# Sequence changes in a nanobody against a winged helix-turn-helix protein

The target was a winged helix-turn-helix domain-containing protein from Acetobacteraceae.

Target sequence: MPRLTFGQIQLDSETQILSTPRGSVRLAKNDFLVMQAIMRRNGRLASVSEIAEEVWQYPRNEPEFSSVAVRRSIKKLRGFMELTVGSQCAIRCERDCGYYLVDERREMTAVENVA

Starting nanobody: QVQLQESGGGLVQPGGSLRLSCAASGFTFSSYQMYWVRQAPEKGLEWVSTIFYSGDSTYYKDSVKGRFTVSRDNAKNTLYLQMNSLKPEDAAQYYCAKGGIVDGLGGGSPLAFDYRGQGTQVTVSS

Computed backbone of the complex, before any changes:
Amino acid sequence: MPRLTFGQIQLDSETQILSTPRGSVRLAKNDFLVMQAIMRRNGRLASVSEIAEEVWQYPRNEPEFSSVAVRRSIKKLRGFMELTVGSQCAIRCERDCGYYLVDERREMTAVENVA
Amino acid sequence: QVQLQESGGGLVQPGGSLRLSCAASGFTFSSYQMYWVRQAPEKGLEWVSTIFYSGDSTYYKDSVKGRFTVSRDNAKNTLYLQMNSLKPEDAAQYYCAKGGIVDGLGGGSPLAFDYRGQGTQVTVSS
Repeated sequence: MPRLTFGQIQLDSETQILSTPRGSVRLAKNDFLVMQAIMRRNGRLASVSEIAEEVWQYPRNEPEFSSVAVRRSIKKLRGFMELTVGSQCAIRCERDCGYYLVDERREMTAVENVA
Repeated sequence: QVQLQESGGGLVQPGGSLRLSCAASGFTFSSYQMYWVRQAPEKGLEWVSTIFYSGDSTYYKDSVKGRFTVSRDNAKNTLYLQMNSLKPEDAAQYYCAKGGIVDGLGGGSPLAFDYRGQGTQVTVSS
């Protein structure tokens, strides 16, 4: 499972690097697995329990702990994507609830004073 | 030691074309995404274009899309920017930049370039 692409982003499973037009990050293991679960669905909804099972392989009878961890990871991923992709590619939340990627085909914002 | 050397700038008339080159050394060129950025007098750095490792994925600022083409030759360690239909607002010092890889979410700024060259000047005559 070498590389996943969605819109303007690419995730490399060998290096755990998430690459975007304006920046790249090497993801810690759990953040990588969360992102991989979402990207594998190629824009389809991934429920919190489905993501948690792919990341931690928990029995479904422990959903509360893994649900918090998934949401924490998503918050960090969203922050990175807002800075590096802007509104063009985003992780959206569907009510009651899962996450999915969208690709909005918008121009990149200019790189502002990075120093 | 990372070195980036831009060339190919000059004076052109509106509607003209220029091809910029950036010779890279001191790192494994094919392992990094590369950028073109520009700076007009008394302005901040402005992102122009990005090219991914293989050269197959390219991205552009909207105002240059359709007029500029970024490319790379990984065998020659060289980045290019073909600029067609140049406008007065394109006049700037153009830099190539090497992307870095931030370690972990919530670390330093993900928008930081590791290195950039000294630049090459593009002047449009109106």

All structures and binding outcomes here were computed, not measured.

1. The Phe52 to Ser mutation (numbered sequentially along the nanobody) reduced predicted affinity. In CDR2, the phenyl ring had rested against the target's Gln10, Ser19 and Thr20. With serine, the binder could not be placed reliably, perhaps because so small and polar a side chain could not cover that patch.

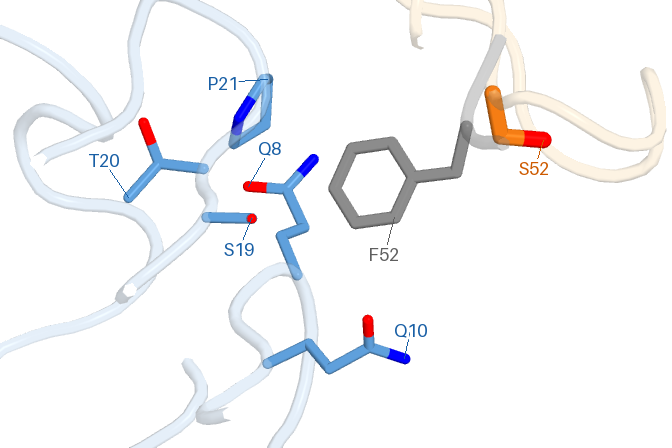
Phe52 to Ser, with the old side chain in gray, the new one in orange, and target residues including Gln10, Ser19 and Thr20 in blue. Here and below, any dashes link polar atoms that lie close in one sampled model; the text follows the consensus of the predictions, so the two can differ.

2. After Leu111 to Ser in CDR3, the binder was predicted to bind about as tightly as the start. Leucine's packing against the target's Arg22 and Thr84 gave way to a glancing contact with target Glu112, while binder Val102 picked up target Val25. The leucine seemed dispensable, but the mutation was not kept.

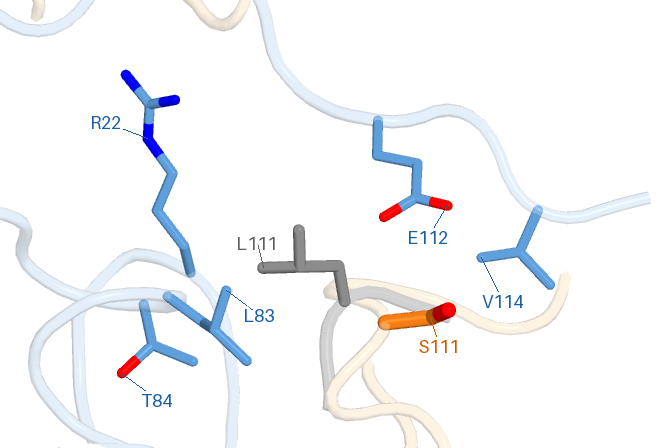
Leu111 to Ser, with target Arg22, Thr84 and Glu112.

3. Gly100 to Ser: essentially no change in predicted binding. Either residue at this CDR3 position only grazed the target's Ser24, and the start remained the best design so far.

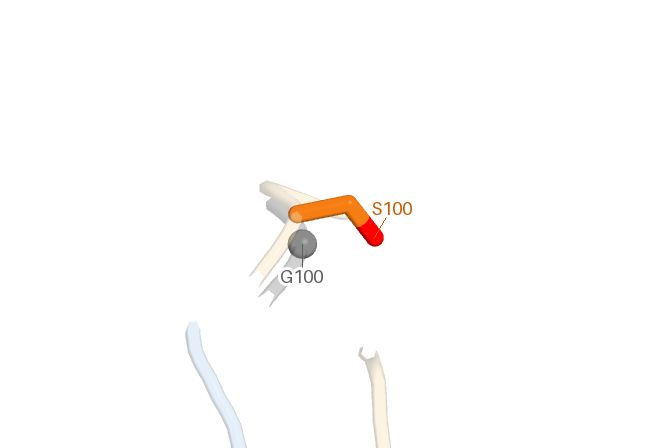
Gly100 to Ser, with no target residue near enough to draw.

4. With Tyr35 to Glu, Phe52 to Thr and Phe113 to Tyr, the modelled hold on the target loosened greatly, leaving no dependable pose. Tyr35 in CDR1 had leaned on target Arg22, whereas Phe113 in CDR3 had no steady partner. Losing the ring at 52 probably contributed, given design 1, but the effects could not be separated.

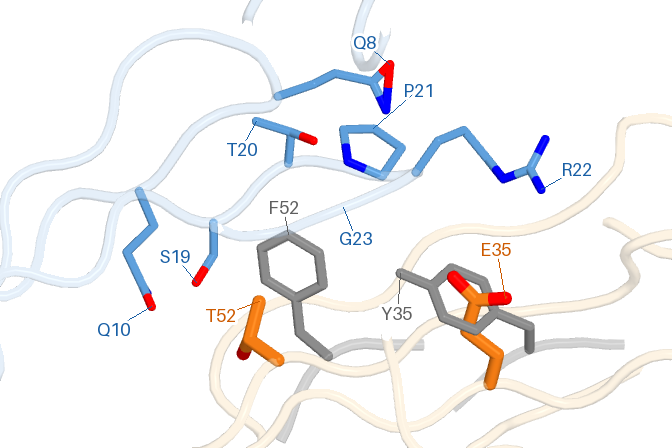
Phe52 to Thr and Tyr35 to Glu, with target Gln10, Ser19, Thr20 and Arg22.

5. The Leu111 to Tyr mutation was roughly neutral for predicted affinity and was set aside. Tyrosine lay against the target's terminal Ala115 instead of Arg22 and Thr84. With serine also tolerated, this position appeared to care little about size.

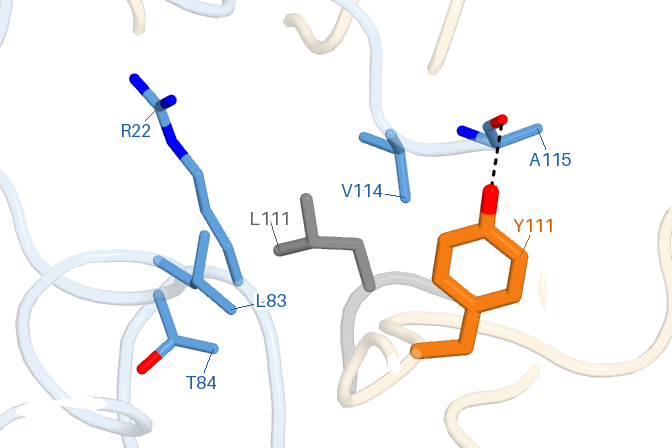
Leu111 to Tyr, with target Arg22, Thr84 and Ala115.

6. Following Gln33 to Leu in CDR1, the binder was expected to bind more tightly. Glutamine's hydrogen bond to the backbone of target Thr20 was replaced by packing against target Ser19, and binder Phe52 now also reached target Pro21. A polar amide is costly to pull out of water, so nonpolar packing may have been the better bargain. Leu33 was carried forward.

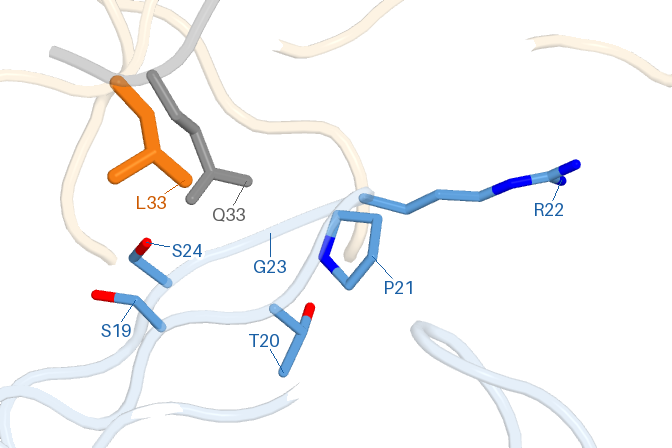
Gln33 to Leu, with target Ser19, Thr20 and Pro21.

7. Ala112 to Asn: about the same predicted binding as the best design so far. Neither residue at this CDR3 position made a lasting contact with the target, and alanine stayed.

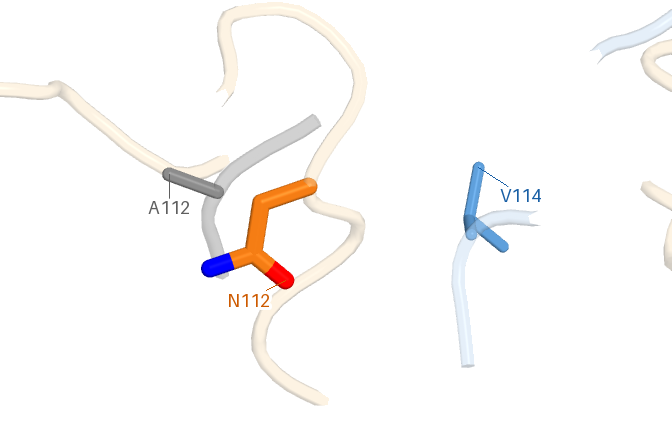
Ala112 to Asn, with target Val114.

8. With Ile101 to Glu, Val102 to Asp and Leu105 to Arg, the predicted grip weakened sharply, and no reliable complex emerged. In CDR3, Ile101 had covered the target's Ile17 and Ser24 through Arg26, while Val102 made backbone hydrogen bonds with target Ser24 and Arg26. Leu105 had nestled among the target's Val25, Leu27, Asp31, Lys76, Leu77 and Phe80. Burying charges on this largely greasy surface was probably costly, though no single mutation could be blamed.

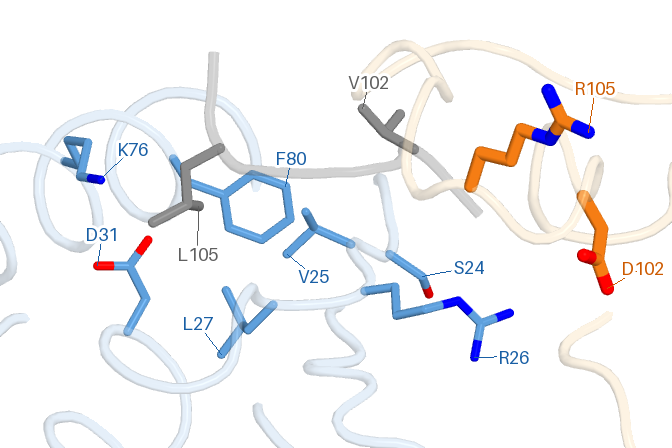
Leu105 to Arg and Val102 to Asp, laid onto the earlier design's pose, with target Val25, Arg26, Leu27 and Phe80.

9. The Tyr35 to Leu mutation enhanced predicted affinity and joined Leu33 in the best design so far. By this stage the tyrosine only skimmed the target's Thr20 through Gly23, and leucine merely brushed Pro21. These faint contacts did not explain the gain.

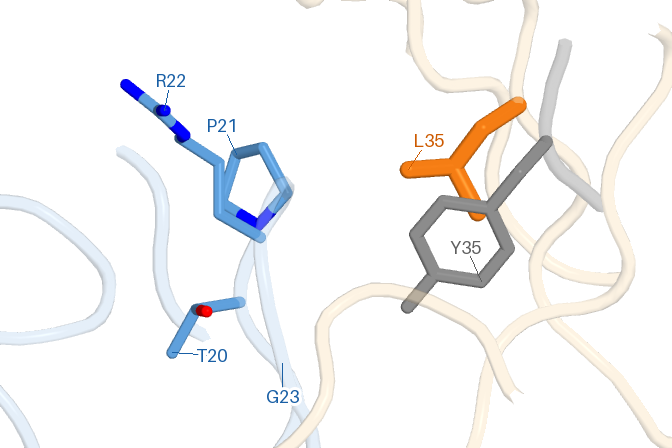
Tyr35 to Leu, with target Thr20 through Gly23.

10. After Phe52 to His, the binder was predicted to bind far less tightly. Phenylalanine had spanned the target's Gln10, Ser19, Thr20 and Pro21, but the histidine design had no trustworthy pose. Histidine is also a flat ring, though more polar, which suggested that hydrophobicity mattered more here than aromatic character.

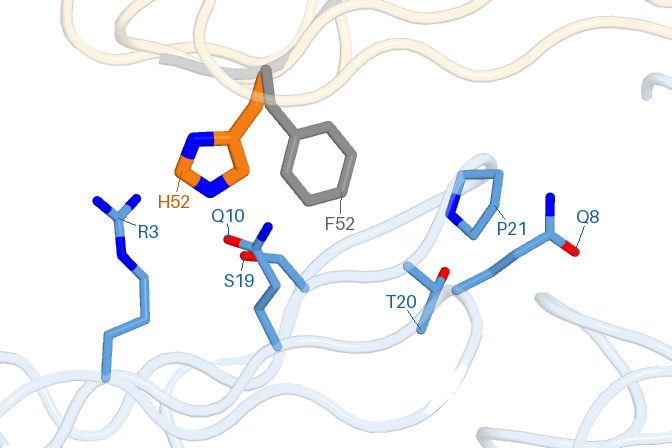
Phe52 to His, with target Gln10, Ser19, Thr20 and Pro21.

11. Ile101 to Asp, Leu111 to Ile and Ala112 to His: a much worse binder by prediction, with no settled placement. Beforehand, Ala112 had come to rest on target Arg22, and Leu111 lay loosely along target Arg22 through Ser24. As in design 8, an acid replaced the isoleucine beside target Ile17. That made position 101 a plausible cause, though it was never tested alone.

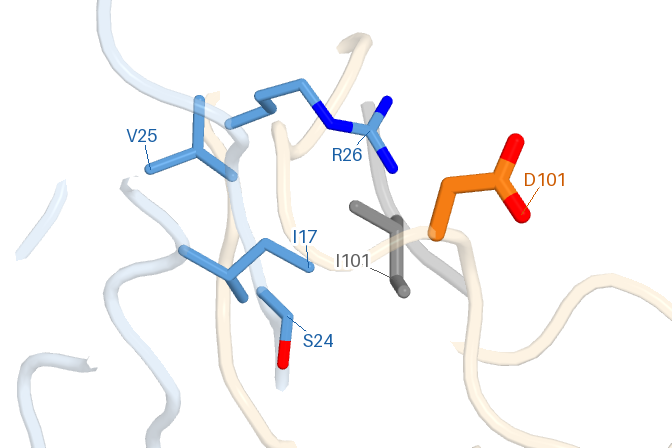
Ile101 to Asp, laid onto the earlier design's pose, with target Ile17 and Ser24 through Arg26.

12. With Gly104 to Tyr in CDR3, the computed hold loosened. The backbone hydrogen bond with target Arg26 survived, and the ring added packing against target Leu27 and Ala28, so the contacts did not account for the loss. The loop may have needed a backbone shape that glycine adopts more easily.

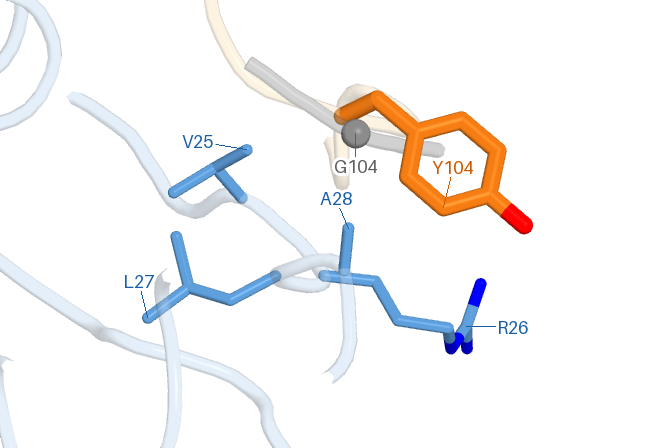
Gly104 to Tyr, with target Arg26, Leu27 and Ala28.

13. The Leu35 to Ile mutation lowered predicted affinity, so leucine stayed. Its light touch on target Pro21 disappeared, and isoleucine found no stable partner. Because the two are isomers, shape presumably mattered, although so slight a contact was a thin explanation.

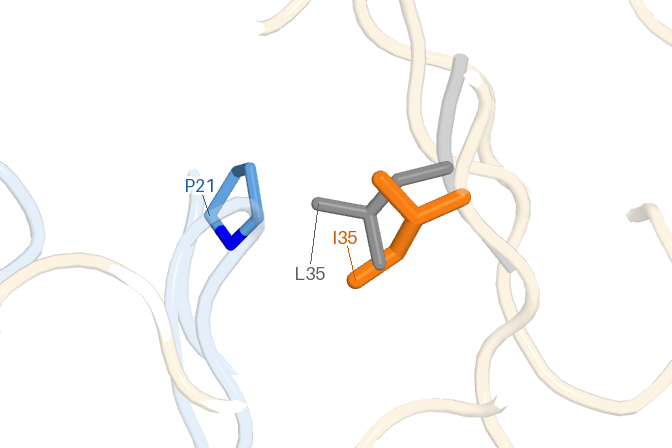
Leu35 to Ile, with target Pro21.

14. Following Thr50 to Ile, Phe52 to Met and Asp103 to Gln, binding was expected to be far weaker, and the pose became uncertain. Thr50 in CDR2 had sat against target Pro21 and hydrogen-bonded to its backbone, while Asp103 in CDR3 formed a salt bridge with target Arg26. Isoleucine lacks the hydroxyl, glutamine lacks the charge, and methionine is hydrophobic but floppier than a ring. Any of these could have contributed.

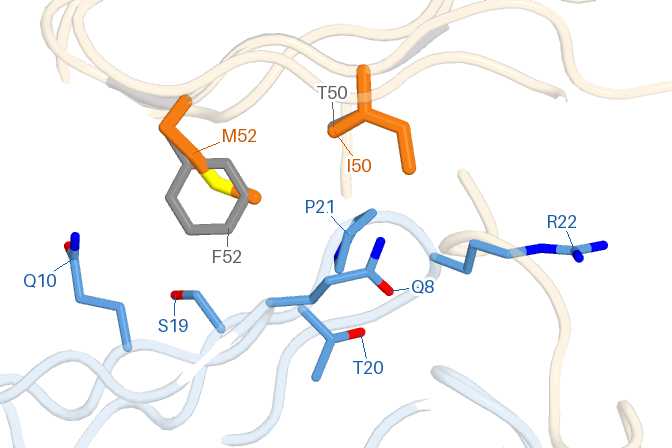
Phe52 to Met and Thr50 to Ile, laid onto the earlier design's pose, with target Gln10, Ser19 and Pro21.

15. Phe52 to Leu, Gly100 to Lys and Ala112 to Asn: a better predicted binder, and all three were kept. Leu52 preserved packing against target Gln10 and Ser19, though not Thr20 or Pro21. Lys100 hydrogen-bonded through its backbone to target Ser24, which glycine had only grazed. Where alanine had simply rested on target Arg22, Asn112 bonded to that residue's backbone through both its own backbone and its side chain, and also met target Gly23. Elsewhere, binder Leu33, Trp47 and Leu111 gained packing against target Gly23, Pro21 and Arg22, respectively, while Ile101 lost target Ser24 and Val25 and the Asp103 salt bridge opened. The gain could not be assigned to any one mutation.

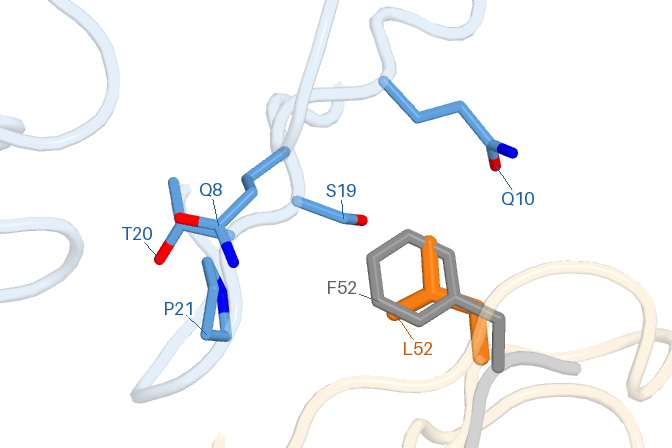
Phe52 to Leu, with target Gln10, Ser19, Thr20 and Pro21.

16. With Asn112 to Ser, the modelled hold loosened dramatically. Serine scarcely reached target Arg22, and the hydrogen bonds there vanished, as did the packing against target Gly23. Binder Leu33 also lost Gly23, and Val102 lost target Val25. A restored Asp103 salt bridge and a new bond from binder Tyr59 to the backbone of target Gln8 did not compensate. Since asparagine had added nothing in design 7, its value apparently depended on the mutations around it.

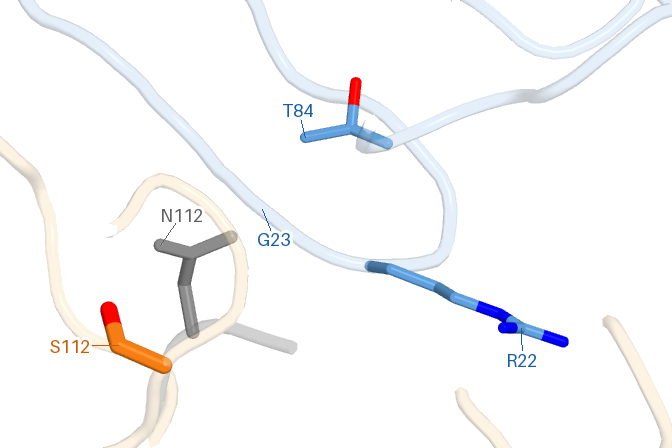
Asn112 to Ser, with target Arg22, Gly23 and Thr84.

Design 15 was the best overall, with far better predicted binding than the start. It carried Gln33 to Leu, Tyr35 to Leu, Phe52 to Leu, Gly100 to Lys and Ala112 to Asn.

Final nanobody: QVQLQESGGGLVQPGGSLRLSCAASGFTFSSYLMLWVRQAPEKGLEWVSTILYSGDSTYYKDSVKGRFTVSRDNAKNTLYLQMNSLKPEDAAQYYCAKGKIVDGLGGGSPLNFDYRGQGTQVTVSS

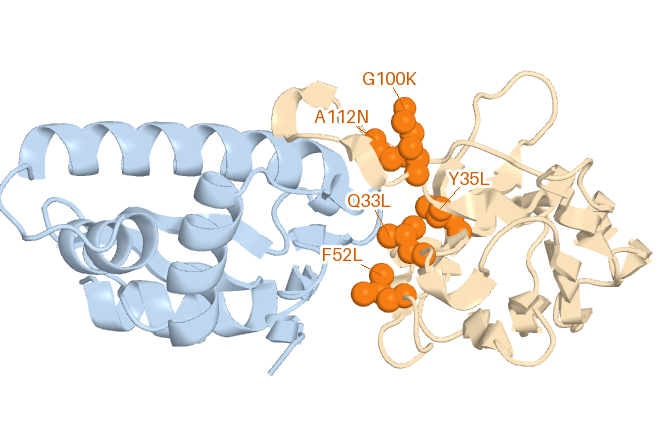
The final complex, with the target in pale blue, the binder in pale orange and the side chains that differ from the start as orange spheres.

Against this target, the predictions favored a CDR3 whose backbone hydrogen-bonded along the target's Ser24 to Arg26 strand, using binder positions 100, 102 and 104, with glycine preferred to tyrosine at 104. Hydrophobic side chains flanked that pairing: Ile101 on target Ile17, and Leu105 among target Val25, Leu27, Leu77 and Phe80. Around the target's Ser19 to Gly23 stretch, they favored leucine at binder positions 33 and 35, phenylalanine or leucine at 52 and, in the final setting, asparagine at 112. The binder's Thr50 and Tyr53 supplied hydrogen bonds there, and its Trp47 and Tyr59 added aromatic packing. Position 111 was permissive when changed alone, and the best design did without the Asp103 salt bridge. The predictions argued against small or polar residues at 52, isoleucine at 35, serine at 112 and, from combined mutations only, charges at 101, 102 and 105.